# Fitting a Minibinder to a Shewanella DUF2846 Protein

The binder covered a surface made mostly of loops, with a few strand residues, on a DUF2846 domain-containing protein from Shewanella. The patch mixed hydrophobic side chains, several glycines and a few charges, and two binder helices lay against it.

Target sequence: MGKFIPKSGAESRIYVYRNSFAGQALKKNIYINGNLIGESANKVYFYKEVDPGEQKLSTESEFSENDLTVKTEGGKNYFFEQYIKMGVFVGGAGLKAVSDTEGMKNVQECKLAK

Starting binder: SPEIEKLFRQLETLKKYVVKHYRNVVKAYRNAKAGKPKGEKILKDAIEYYNASLADFDAQYDKLMKALQ

This is the structural model for those sequences.
């Protein structure tokens, strides 16, 4: 719980983690508001502090739209899972919002990306 | 044991992914040969996913075999 304290009460913190059962060797880029924040690996997480408002998260995909829009409030954490789409013909990754409880649990099982 | 049964079920799921991604490579190859847009990139991606599925399967197989010792 302590590590999930936003740096500033005026900013939102976004966590993105990758904790896949399948596709573990795949590495996919993660973007927030069009900016690359890192290349994922299994059991790795990223975070970024952003001004409150509408945020656009996306992940590397050669062939499909994968944008996720979320409105964030200052002083709050938001957790997203990057997942690998192993069951489709066209390769891809996706992002989904998860609860604070699920997000904190998964981030604690992951290491911070460099 | 329930742990070992879970490992068997997980391995079966990973086997299904290996088969699916092999089929995807074949399809992507045919599309690339037919000159479909982005065919070479789709094929490269399909091969990457197939290799990842093999690695997943191999890792799970080793985990199961160790648990059976």
């Amino acid at each position: 719980m302590g590590k999930f304290i936003p740096k500033s009460g005026a900013e939102s913190r976004i966590y993105v983690y990758r904790n896949s059962f399948a596709g573990q060797a795949l590495k996919k880029n993660i973007y927030i508001n069009g900016n690359l924040i890192g290349e994922s690996a299994n059991k790795v997480y990223f975070y970024k502090e952003v001004d409150p408002g509408e945020q656009k998260l996306s992940t590397e995909s050669e062939f499909s739209e994968n944008d996720l829009t979320v409105k964030t409030e200052g002083g709050k954490n938001y957790f997203f899972e990057q997942y690998i789409k192993m069951g489709v013909f066209v390769g891809g990754a996706g992002l989904k919002a998860v609860s604070d409880t699920e997000g904190m649990k998964n981030v604690q099982e992951c290491k911070l990306a460099k | 044991s329930p742990e070992i049964e879970k490992l068997f079920r997980q391995l079966e799921t990973l086997k299904k992914y290996v088969v699916k991604h092999y089929r995807n490579v074949v399809k992507a190859y045919r599309n690339a040969k037919a000159g479909k847009p982005k065919g070479e990139k789709i094929l490269k991606d399909a091969i990457e996913y197939y290799n990842a599925s093999l690695a997943d399967f191999d890792a799970q197989y080793d985990k199961l075999m160790k648990a059976l010792q």

Every structure here, and every gain, loss or tie, was computed rather than measured. Each trial changed the best binder so far, called the incumbent.

## Trial 1: D56V

D56V was likely a major setback. On helix 2, binder D56 had rested against target A22 and hydrogen-bonded to the backbone of target G23 and Q24. With valine, no reliable binding arrangement emerged. Its side chain cannot accept hydrogen bonds, so the change probably removed an anchor.

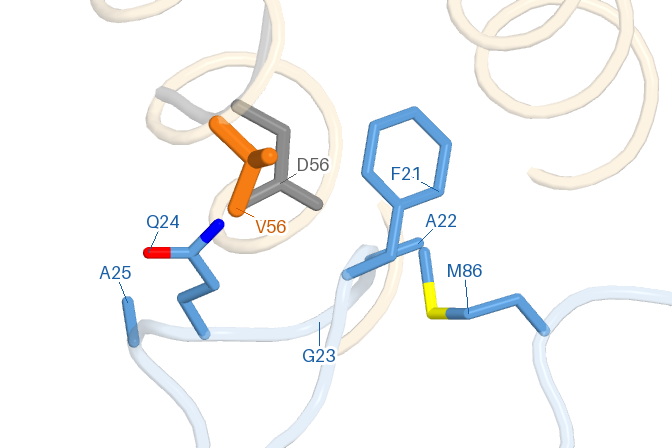
D56V laid onto the incumbent's pose near target A22, G23 and Q24, with the old side chain gray, the new one orange and target residues blue. These views use one predicted model apiece and draw its polar contacts as dashes; the text follows the consensus of the predictions, so the two can differ.

## Trial 2: Y49F

Grafting Y49F onto the incumbent improved its predicted grip. The tyrosine had sat among target L26, K28, I84, M86 and G91, hydrogen-bonding to the backbone of G92. Phenylalanine gave up that bond and the K28 contact but kept the other neighbors. This largely nonpolar patch apparently suited a ring without a hydroxyl, which is costly to remove from water. Y49F was carried forward.

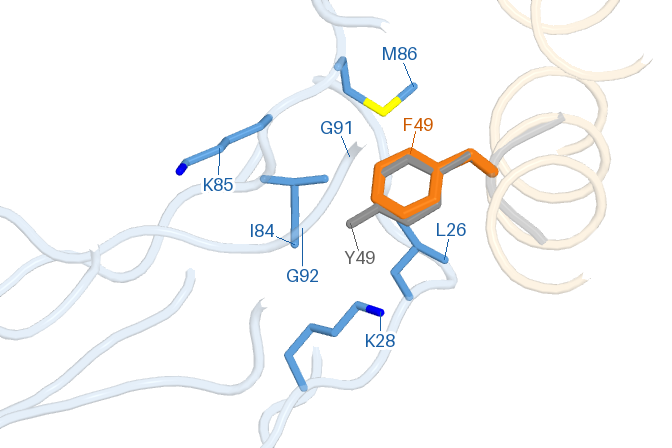
Y49F among target L26, I84, M86, G91 and G92.

## Trial 3: D45N

Next came D45N, which was predicted to help binding. In the incumbent, binder D45 lay near another negative charge, target E62. Asparagine instead touched target F63 and hydrogen-bonded to the backbone of G91. The similarly sized amide plausibly relieved repulsion while supplying a hydrogen-bond donor. D45N was kept.

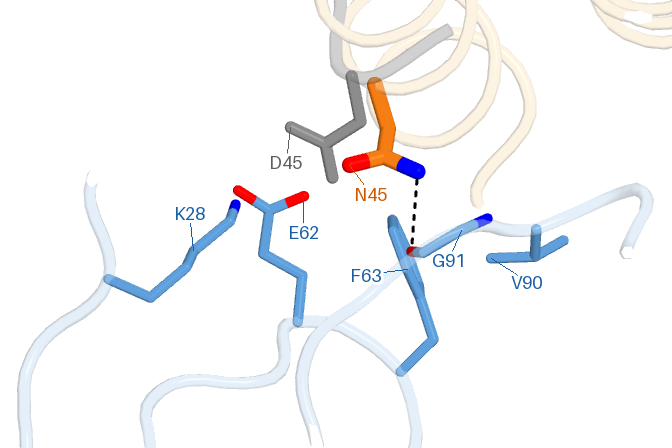
D45N beside target E62, F63 and G91.

## Trial 4: K38V

For K38V, predicted affinity stayed about level. Binder K38, in the loop between the helices, had only grazed target F63, whereas valine packed against it. The closer contact brought no evident benefit, and the incumbent stood.

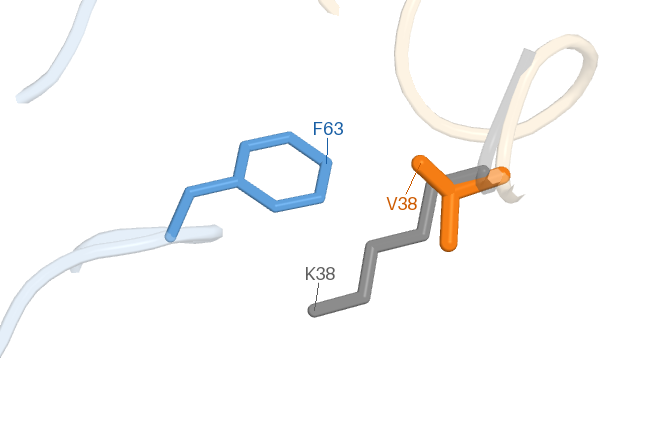
K38V beside target F63.

## Trial 5: N31I

N31I was likely a wash. On helix 1, isoleucine turned a glancing contact with target F89 into fuller packing. Other binder residues already covered that ring, perhaps leaving little to gain. The change was dropped.

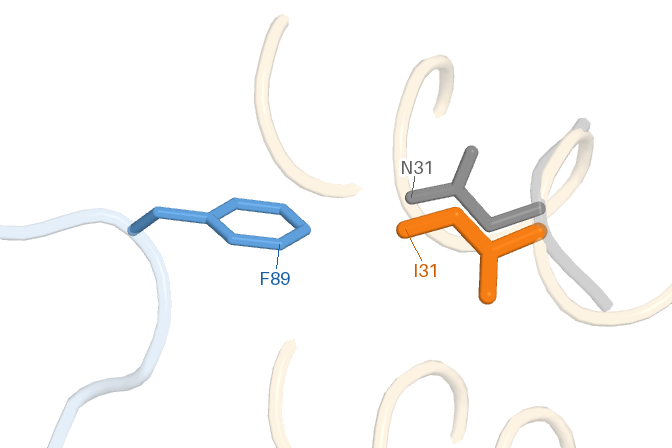
N31I beside target F89.

## Trial 6: K20D

Adding K20D left the modelled grip essentially unchanged. Binder K20 had leaned from helix 1 onto target G87 and V88, while aspartate made no lasting contact. The lysine's packing therefore seemed dispensable, though the incumbent retained it.

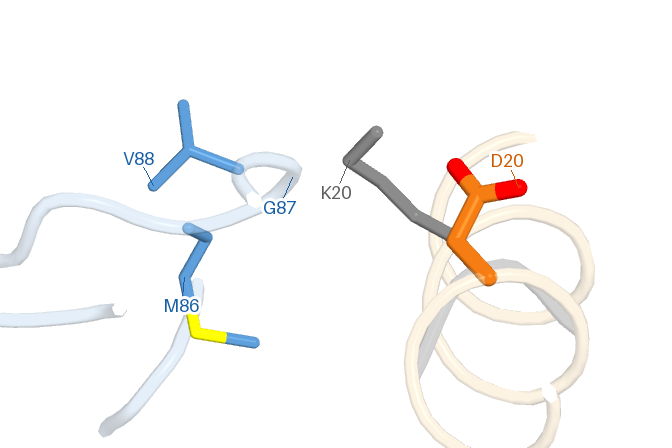
K20D near target G87 and V88.

## Trial 7: K20D, I42E and D56N

Together, K20D, I42E and D56N hurt predicted binding badly. Binder K20 had contacted target G87 and V88, binder I42 had met target F63 and F89, and binder D56 had held the target backbone at G23 and Q24. The variant could not be placed with confidence.

Since K20D alone was neutral, suspicion fell on the other two changes. I42E put a charge against aromatic rings, and D56N removed a carboxylate well suited to backbone NH groups. Their effects could not be separated.

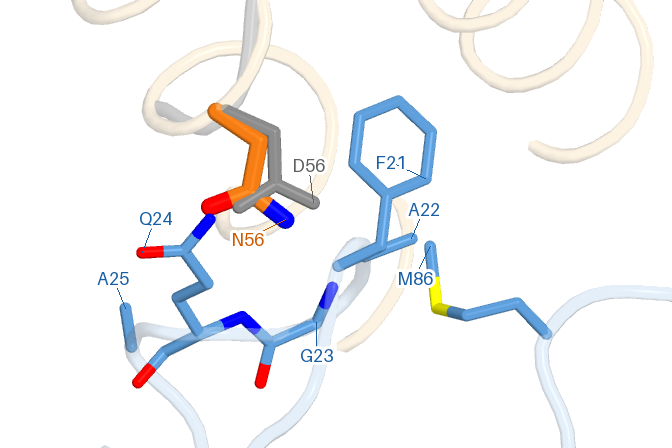
D56N laid onto the incumbent's pose near target A22, G23 and Q24.

## Trial 8: F49S

With F49S, predicted affinity fell sharply. Binder F49 had filled the space among target L26, I84, M86, G91 and G92, and the serine variant yielded no convincing complex. A small polar side chain presumably left this central hydrophobic patch unfilled.

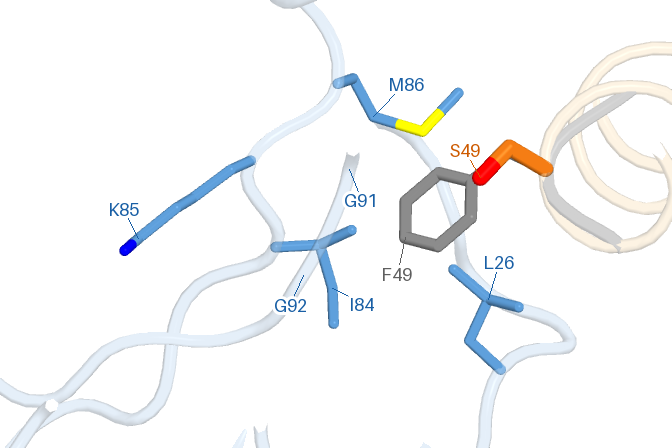
F49S laid onto the incumbent's pose among target L26, I84 and M86.

## Trial 9: L14K

L14K was likely a severe setback. Binder L14, on helix 1, had lain against target F21, and with lysine the binder's placement became uncertain. Burying a charge beside that ring was probably costly, although disturbed packing between the binder's helices could also have contributed.

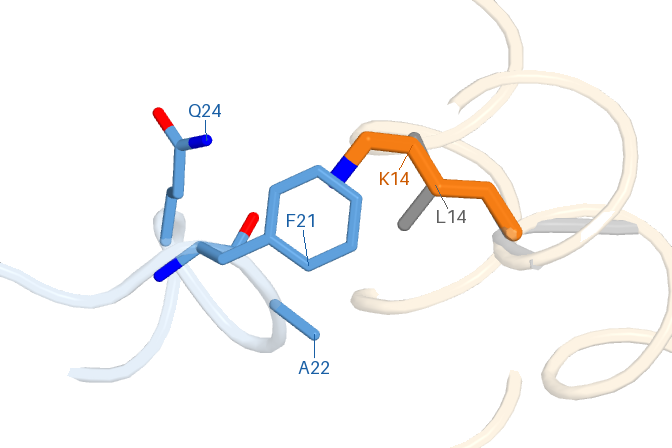
L14K laid onto the incumbent's pose beside target F21.

## Trial 10: K38Y, N45Y and E48M

Grafting on K38Y, N45Y and E48M greatly loosened the predicted grip. Both tyrosines touched target F63. Binder Y45 also packed against and hydrogen-bonded to target E62, but the bond to the target's G91 backbone vanished. Binder M48 still met target L26, while losing both the glutamate's salt bridge to target K28 and its like-charge approach to E62. The lost polar links may have outweighed the new packing, but no single change could be blamed.

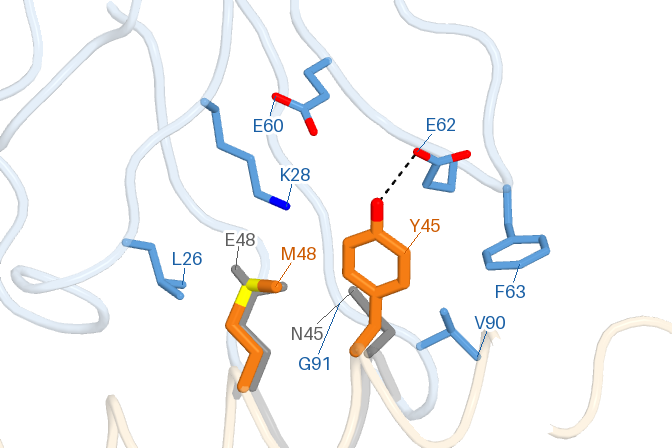
N45Y and E48M near target L26, K28, E62, F63 and G91.

## Trial 11: L14M, F49N and D56R

Then came L14M, F49N and D56R, which severely harmed predicted binding. The original residues had engaged target F21, the patch around I84, and the G23 and Q24 backbone, respectively. No dependable complex remained to inspect. The earlier single changes at binder positions 49 and 56 made those sites plausible culprits, while the effect of L14M remained unknown.

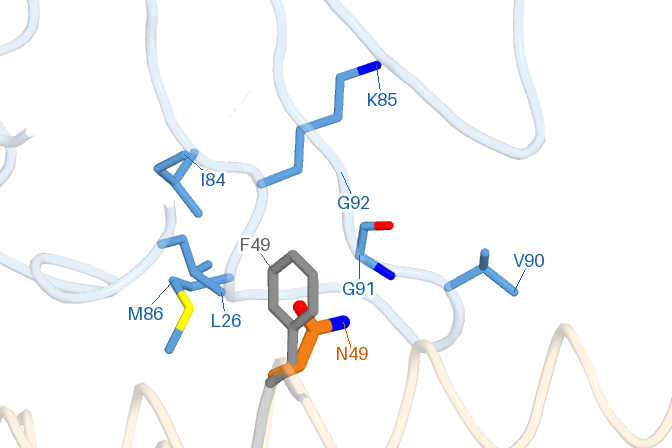
F49N laid onto the incumbent's pose among target L26, I84 and M86.

## Trial 12: E48D

For E48D, computed affinity was roughly flat. Binder E48 had touched target L26 and paired with K28, while lying near the negative E62. The shorter aspartate only brushed target L26 and had neither charge interaction. Losing an attraction and a repulsion together may have evened out. The binder kept E48.

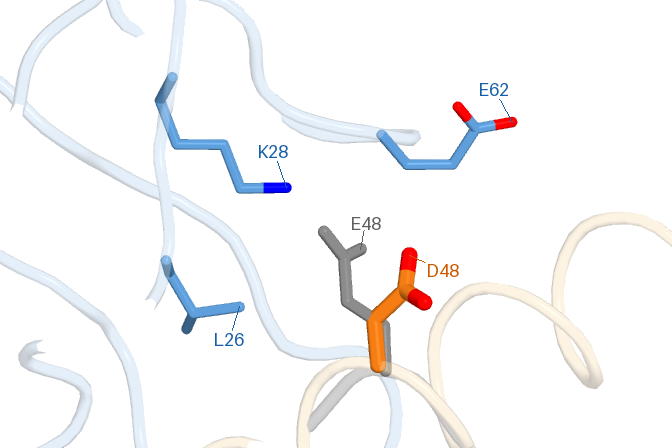
E48D near target L26, K28 and E62.

## Trial 13: K20F, L43Y and K63A

The combination of K20F, L43Y and K63A was likely an improvement. Binder F20 lay against target G87 and V88, as lysine had, while binder positions 43 and 63 made no persistent target contact before or after. An aromatic ring may have covered that nonpolar loop better, or the other changes may have favored the binder's fold. The contacts did not settle the question, and all three were carried forward.

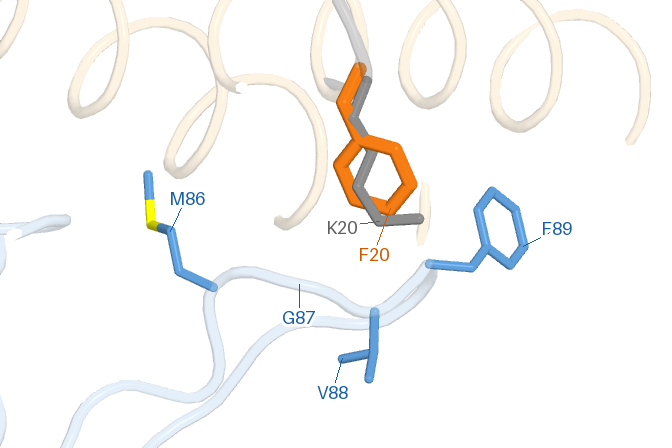
K20F beside target G87 and V88.

## Trial 14: A55F

Adding A55F to the new incumbent left its predicted grip much the same. Alanine on helix 2 had scarcely reached target A25, and phenylalanine rested against it. So small a partner perhaps offered little surface to bury. The change was not kept.

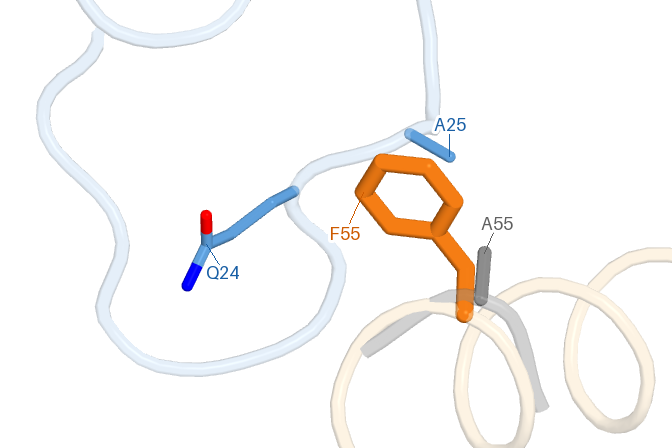
A55F beside target Q24 and A25.

## Trial 15: K41N

K41N came next and made little difference to predicted binding. Binder K41 had formed a salt bridge with target E62 and touched F63, and asparagine preserved only the latter contact. Salt bridges exposed to water often contribute little, which could explain the tie. The lysine stayed.

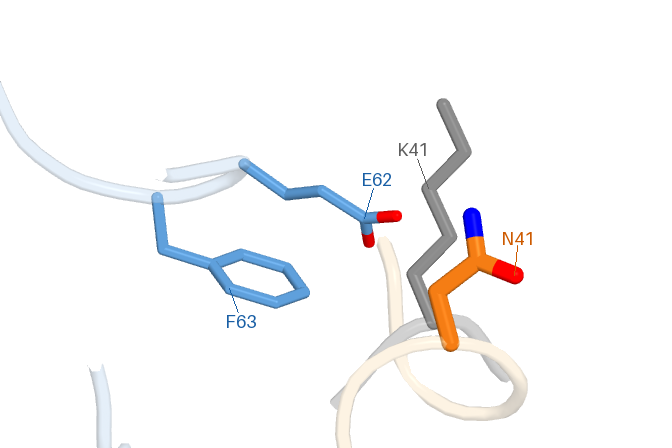
K41N near target E62 and F63.

## Trial 16: N45Q, F49Y and D62K

With N45Q, F49Y and D62K, predicted affinity dropped steeply. Binder Q45 touched target G91 but lost the backbone hydrogen bond there and the contact with F63. Binder Y49 hydrogen-bonded to target K28 and the G92 backbone, while binder position 62 had no stable target contact in either form.

Elsewhere, binder N24 lost its bond to the target's V88 backbone, binder K41 left target F63, and binder E48 lost its salt bridge to target K28. The larger side chains at binder positions 45 and 49 may have shifted the interface, though this trial isolated neither.

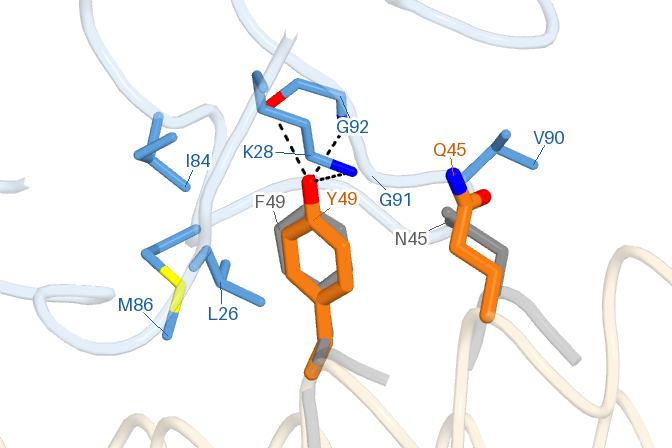
F49Y and N45Q near target L26, K28, G91 and G92.

## Trial 17: N45K

N45K was likely a setback. Lysine lost asparagine's contact with target F63 and its bond to the G91 backbone, and it brought a positive charge near target K28. A new contact between binder I42 and target V90 evidently did not compensate. With target K28 and E62 both nearby, either charge at this position apparently met repulsion.

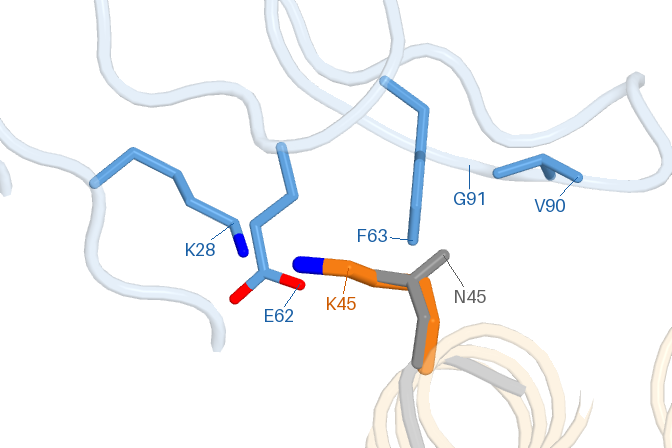
N45K near target K28, E62, F63 and G91.

## What the target favored

The best design came from trial 13 and carried K20F, L43Y, D45N, Y49F and K63A. It was predicted to bind far better than the starting design, with a confidently modelled interface.

Final binder: SPEIEKLFRQLETLKKYVVFHYRNVVKAYRNAKAGKPKGEKIYKNAIEFYNASLADFDAQYDALMKALQ

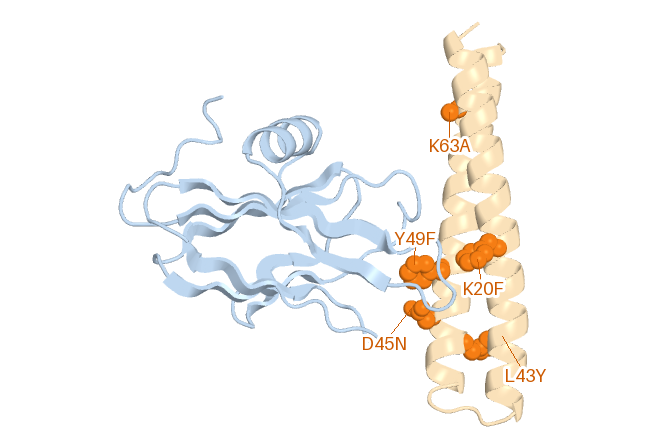
The final complex, with the target pale blue, the binder pale orange and side chains that differ from the start as orange spheres.

On binder helix 2, the predictions favored phenylalanine at 49 for the patch around target L26, I84 and M86, a short neutral amide at 45 for the target's G91 backbone, and aspartate at 56 for its G23 and Q24 backbone. Binder I42 supplied hydrophobic packing against target F63 and F89, though it was changed only in combination.

On helix 1, they favored leucine over lysine at 14, against target F21. Binder H21 and N24 bonded to the target backbone at M86 and V88 but were never varied, and binder F20 was favored only as part of a trio.

The predictions argued against a small polar residue at binder position 49, a charge at 45, lysine at 14 and loss of the aspartate at 56. Extra packing at binder positions 31, 38 or 55 offered no clear predicted gain.